# Mutating a minibinder against Synechocystis Sll0864

The target is the Sll0864 protein from Synechocystis.

Target sequence: MVQLSLSQVHQDQIYRHGERCYPEECCGLLLGKILIGENGHRHWQVVEVQPTENCWGDVEEFQQNNHQGNKLHYFAIDPKVLLSAQKDCRQKGLSIIGIFHSHPHGQPIPSEFDRAIAWPEYIYLIASGENGRFNTSRSWYLNEAGNFMEVDSTLLL

Starting binder: MSSEEKKIEKILSLLDALVDFMKEEIKFAKEKSKNADKEEIKEIILEVIQIASIFLYYMLKIFS

The two are predicted to dock like this:
Amino acid sequence: MVQLSLSQVHQDQIYRHGERCYPEECCGLLLGKILIGENGHRHWQVVEVQPTENCWGDVEEFQQNNHQGNKLHYFAIDPKVLLSAQKDCRQKGLSIIGIFHSHPHGQPIPSEFDRAIAWPEYIYLIASGENGRFNTSRSWYLNEAGNFMEVDSTLLL
Amino acid sequence: MSSEEKKIEKILSLLDALVDFMKEEIKFAKEKSKNADKEEIKEIILEVIQIASIFLYYMLKIFS
Repeated sequence: MVQLSLSQVHQDQIYRHGERCYPEECCGLLLGKILIGENGHRHWQVVEVQPTENCWGDVEEFQQNNHQGNKLHYFAIDPKVLLSAQKDCRQKGLSIIGIFHSHPHGQPIPSEFDRAIAWPEYIYLIASGENGRFNTSRSWYLNEAGNFMEVDSTLLL
Repeated sequence: MSSEEKKIEKILSLLDALVDFMKEEIKFAKEKSKNADKEEIKEIILEVIQIASIFLYYMLKIFS
């Protein structure tokens, strides 16, 4: 069985970042390790949560002319942030293992946009909430057919 | 400067950043290879390829 493990501190960091960004989607990186079990199943172990800015539509020429591109429904991570995080991972002996984002007004279920930008090796943690509070998340990975499959999450101490 | 010219400059700047990143990662892999086995070096190389691929994929999504 594939699974994701993270601590309560990591989960709190994700939820707090979602609350700070509300009503916009939040996003960030999950750093850690991918372990392979005896049956070849992946286990994503989160070691560090790196909240990032949602950069969707921040380039001036895209702001005012695309209502479907606003941060209420979309997120983007600055590509340079990925490079910095990978360099940080080298110093710490970690890997970028996933991405988190929030659905402030929806269920913690991937949208077609989420699928379109997903990378197959990463875990995708989606936080959801009501009235600006976040208390639920579900995690997903892409199978070989390009469909999201849910992952069982385990809180570590 | 037109909207398209700003996009081109941004794209080229990001490509320059990727090149510099790849050089640093190759340097890391070479240093690590002095005392790591083949499987560790293979994993480092695959991670470099993966990050570069994701970077380019995100660039396409931002600028397309």

All structures and binding outcomes here are computed, not measured.

## Trial 1

F28→Q/I44→V/Y58→W is predicted to be strongly deleterious relative to the starting binder, which remains the parent sequence. In the parent, F28 and I44 meet target R90, and Y58 rests on target P79. The mutant cannot be placed reliably, so its contacts offer no explanation.

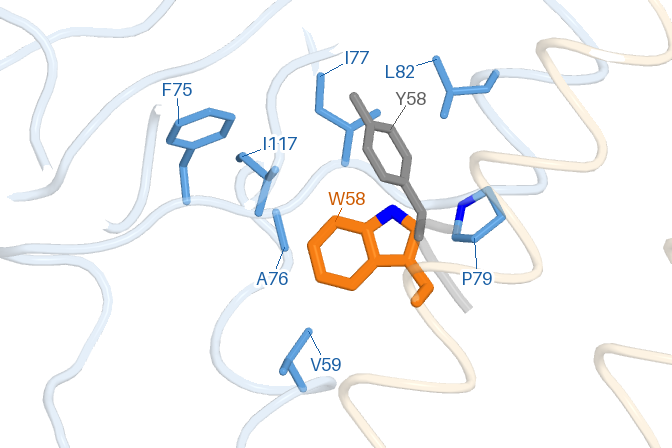
Y58→W near target V59, I77 and P79, with the old side chain gray, the new one orange and target residues blue. Each close-up shows one of several predicted models, with close polar atoms joined by dashes; the description keeps to bonds found in a majority of the models.

## Trial 2

L14→F/E47→N leaves computed binding about level. In a shifted pose, F14 keeps the contact with target K80 and adds P79. N47 trades a salt bridge to target R90 and a hydrogen bond to S95 for a hydrogen bond to Q86. New contacts, including a salt bridge from binder E24 to target K87, may offset the losses.

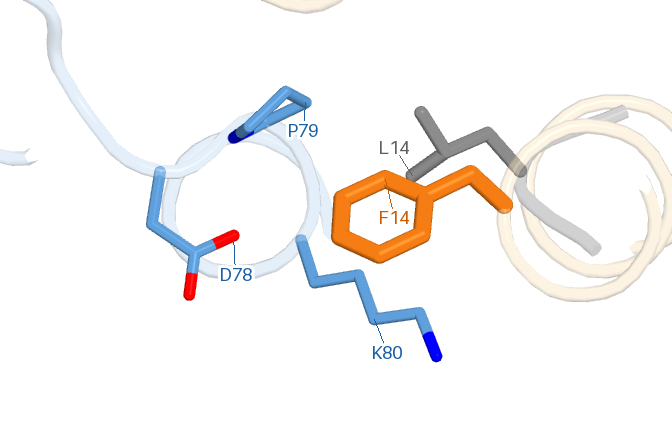
L14→F beside target D78, P79 and K80.

## Trial 3

The predicted effect of E47→I/Q50→W/I54→W is neutral. The binder shifts, and the tryptophans spread over nonpolar target residues including I77, L82, I96 and I99. That added burial may only repay the loss of binder E47's polar bonds.

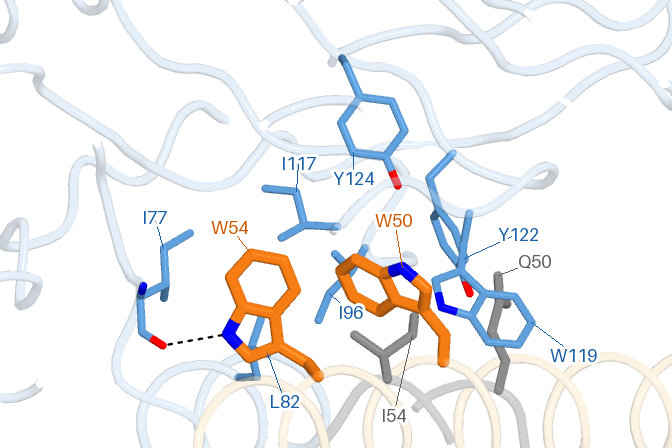
I54→W and Q50→W among target I77, L82, I96, W119 and Y122.

## Trial 4

Q50→R/F55→S is expected to leave affinity essentially unchanged. As the pose shifts, R50 forms a salt bridge with target E121, while S55 only grazes target P79 and L83, where phenylalanine packs. A gain and a loss may cancel.

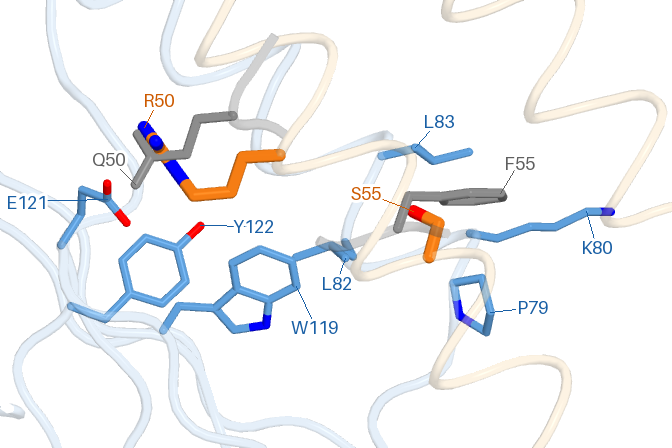
Q50→R and F55→S with target P79, L83 and E121.

## Trial 5

With F28→Q/I44→A/Q50→A, computed binding goes down sharply. The original residues touch target R90 and E121, and no dependable pose emerges for the mutant. As in trial 1, binder positions 28 and 44 change together, suggesting that their hold on target R90 matters.

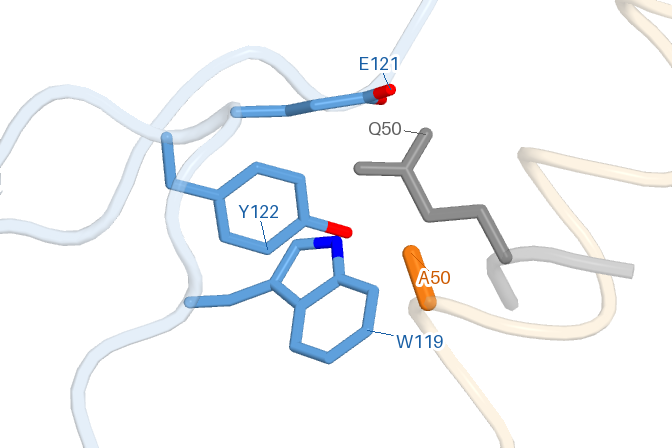
Q50→A near target W119, E121 and Y122.

## Trial 6

K7→E/I44→T is predicted to be neutral. Binder position 7 leaves target E61 and puts a negative charge near E60, while T44 hardly reaches target R90. The shifted pose may compensate by bringing binder Y58 against target A76 and I77, and binder M59 against target P79.

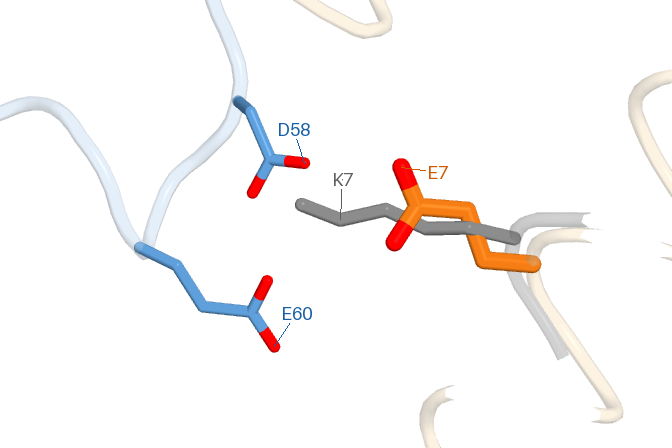
K7→E near target D58 and E60, with the old binder overlaid on the new pose.

## Trial 7

F55→V is expected to enhance affinity greatly, and the mutant becomes the parent sequence. Valine touches the same target residues, P79 and L83. Elsewhere, binder L14 reaches target P79, and binder E24 forms a salt bridge with target K87. A compact nonpolar side chain plausibly preserves local packing while letting the binder's first helix settle against the target.

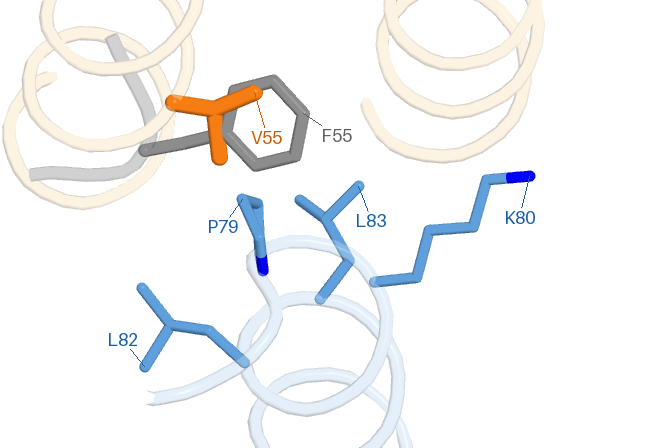
F55→V beside target P79, K80, L82 and L83.

## Trial 8

F28→Y makes little difference to predicted binding against the new parent. Either ring lies against target R90, so the hydroxyl appears to add nothing useful. Binder E24 loses its packing against target K87 at no evident cost.

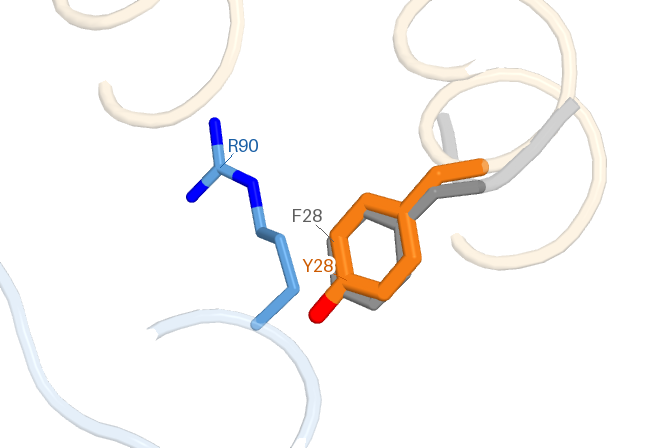
F28→Y next to target R90.

## Trial 9

Computed binding holds steady with I44→W. Tryptophan still leans on target R90, though the backbone hydrogen bond disappears. Binder E47 loses its salt bridge to that arginine and gains a hydrogen bond to target Q86, apparently an even exchange overall.

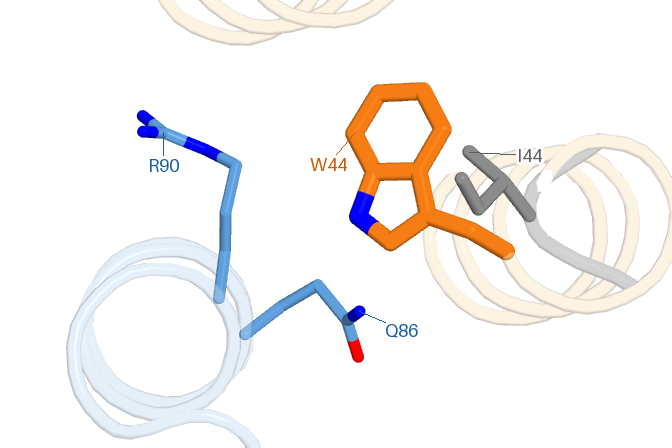
I44→W with target Q86 and R90.

## Trial 10

Predicted binding is weaker with F28→L. Leucine still contacts target R90, so no lost partner explains the drop. Since phenylalanine and tyrosine perform alike, this first-helix position probably benefits from an aromatic face against arginine's flat, positively charged group.

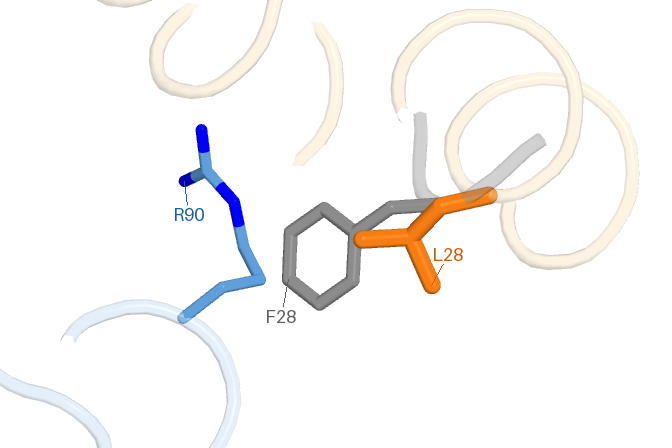
F28→L beside target R90.

## Trial 11

I51→F has a negative predicted effect. In the middle of the second helix, the ring keeps target L82 and Q86 and adds L83 and I96. However, binder E24 and E25 lose packing against target K87 and R90, and binder I44 loses its backbone hydrogen bond. Extra bulk here may lift neighboring contacts away.

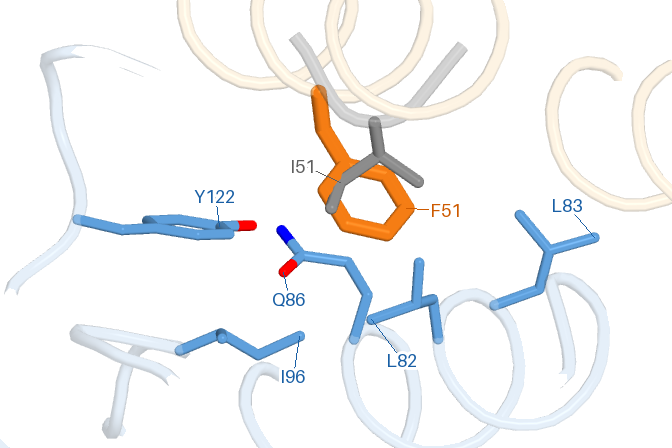
I51→F among target L82, L83, Q86 and I96.

## Trial 12

Q50→S/I54→Q is predicted to be beneficial, and both mutations enter the parent sequence. S50 hydrogen-bonds to target E121, where glutamine only packs. Q54 retains isoleucine's contacts with target L82, W119 and Y122 and adds a hydrogen bond to Y122. This partly polar patch seems to reward hydrogen bonding combined with packing, although neither mutation is tested alone.

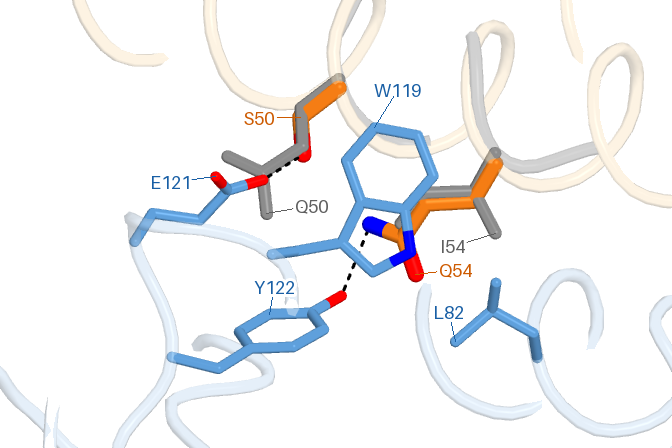
I54→Q and Q50→S with target L82, W119, E121 and Y122.

## Trial 13

Computed binding goes up with S3→L/V19→S/K61→M, and all three are carried forward. None of the old residues touches the target consistently. Now L3 meets target F62 and Q64, while M61 packs against target V59 and makes a backbone hydrogen bond to Q63. Binder I62 also reaches target F62, but binder S19 stays off the interface. The gain plausibly comes from extending nonpolar contact to both ends of the binder.

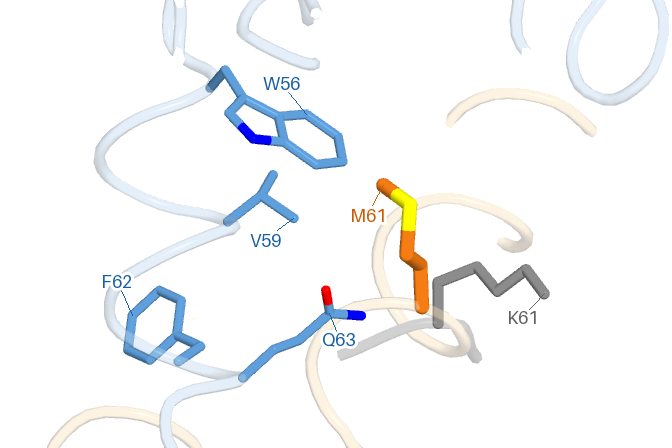
K61→M near target W56, V59, F62 and Q63.

## Trial 14

L14→W/F28→Y/V55→Y is expected to reduce affinity severely. W14 gains a hydrogen bond to target D78, and Y55 leaves target P79 to bond with Q86 and the L82 backbone. The pose shifts, costing binder K7 and K10 their contacts with target F62, and binder E24 its salt bridge. As F28→Y alone is neutral in trial 8, crowding at position 14 or 55 is the likelier cause.

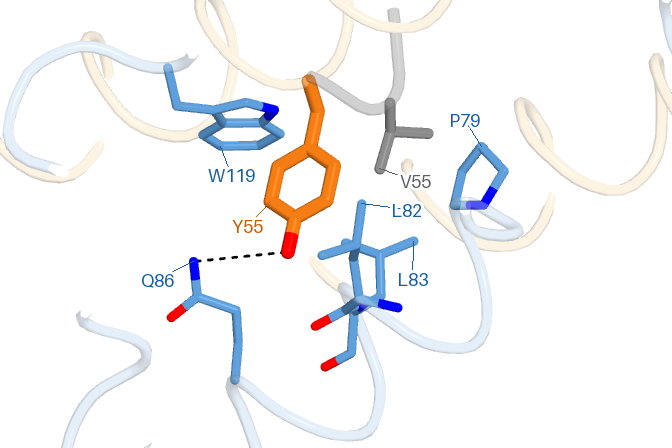
V55→Y among target P79, L82, L83, Q86 and W119.

## Trial 15

For L14→M/F21→N/I51→S, predicted binding is much weaker. M14 keeps leucine's partners. N21 and S51 both hydrogen-bond to target Q86 but no longer pack against it, and S51 also loses target L82. The pose moves, and binder E47 releases target R90 and S95. Small polar groups seem a poor substitute for nonpolar packing in this central region.

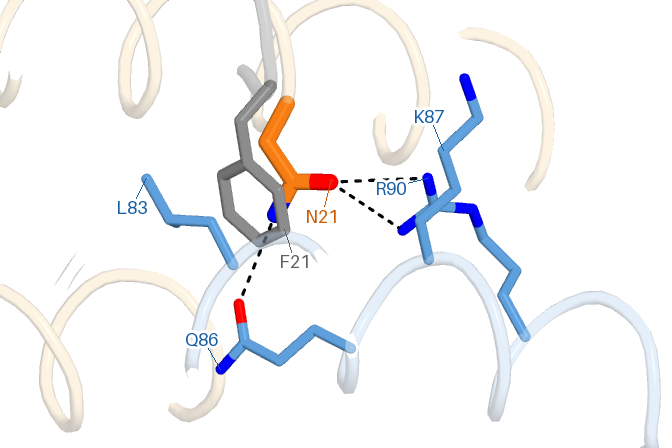
F21→N near target L83, Q86, K87 and R90.

## Trial 16

The predicted effect of L14→E is strongly negative. Glutamate still touches target P79 and K80, and even hydrogen-bonds to the K80 backbone, but its charge sits close to target D78. Repulsion and the cost of partly burying a carboxylate probably outweigh that bond. Binder K7 and K10 also lose their hold on target F62.

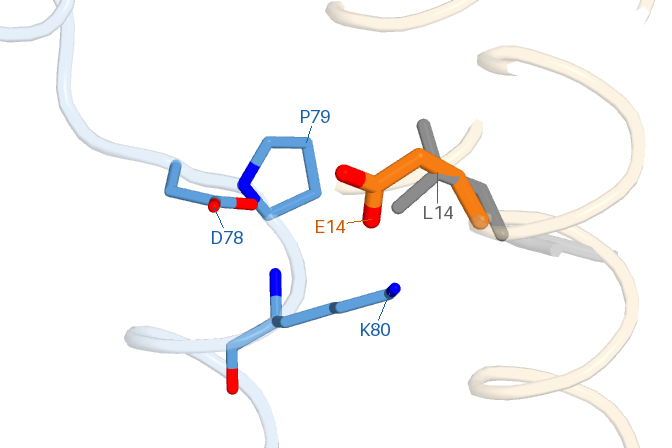
L14→E beside target D78, P79 and K80.

## Trial 17

K10→Y/S13→W/I62→Y is predicted to be highly deleterious. The binder adopts a different pose, with positions 10 and 62 both leaving target F62. W13 replaces serine's hydrogen bond to target K80 with packing around V59 and P79. The larger rings may not fit the parent's arrangement, though their effects cannot be separated.

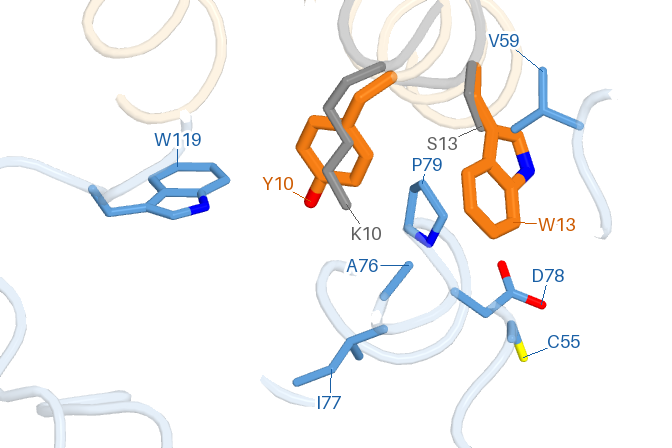
S13→W and K10→Y near target V59, I77, D78 and P79, with the old binder overlaid on the new pose.

## Trial 18

S50→L has a neutral predicted effect, so the parent sequence keeps serine. Leucine exchanges the hydrogen bond to target E121 for packing against W119, E121 and Y122. That bond therefore appears replaceable.

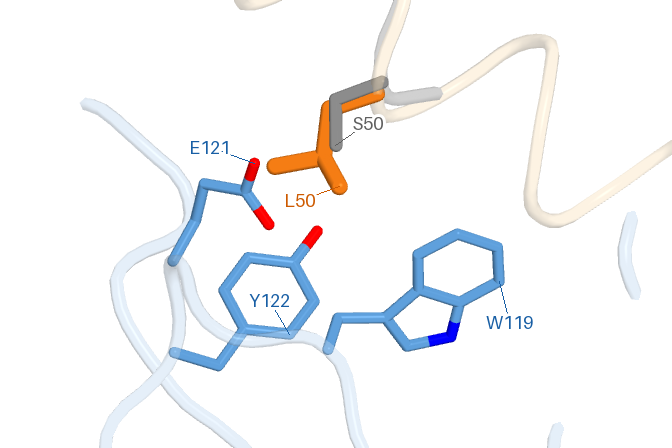
S50→L with target W119, E121 and Y122.

## What the predictions favor

The best design carries S3→L/V19→S/Q50→S/I54→Q/F55→V/K61→M, from trials 7, 12 and 13. Its interface is modelled with confidence, and its predicted binding is far stronger than the starting binder's.

Final binder: MSLEEKKIEKILSLLDALSDFMKEEIKFAKEKSKNADKEEIKEIILEVISIASQVLYYMLMIFS

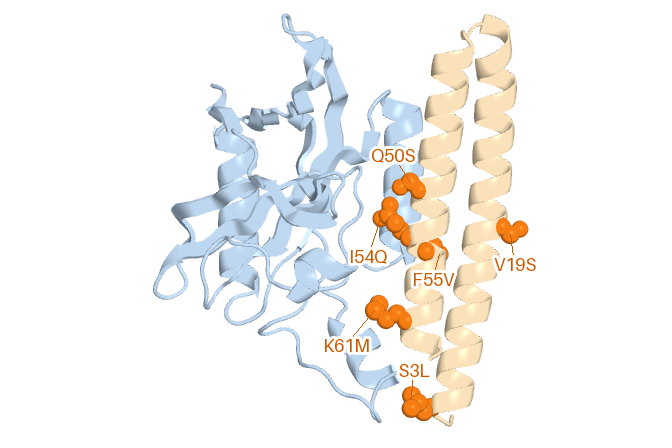
The final complex, with the target pale blue, the binder pale orange and side chains that differ from the start as orange spheres.

The predictions favor a closely fitted nonpolar center, with binder L14, F21, I51 and V55 covering target P79, K80, L82, L83 and Q86. Compact valine at position 55 gives the only gain traced to a single mutation. Around target K87 and R90, the preferred arrangement has an aromatic ring at binder position 28 and salt bridges from binder E24, E25 and E47, although the last can be traded for other contacts.

Near target W119, E121 and Y122, the favored binder pair is Q54, which both packs and hydrogen-bonds, and S50, which can also be leucine. Nonpolar residues at binder positions 3, 61 and 62 extend the modelled interface over target V59 and F62.

The predictions argue against a negative charge at binder position 14, leucine at 28 and phenylalanine at 51. They also disfavor combinations that make positions 21 and 51 small and polar, shrink 28 and 44 together, or crowd large rings around target P79. New local contacts often bring no predicted benefit when established ones are lost elsewhere.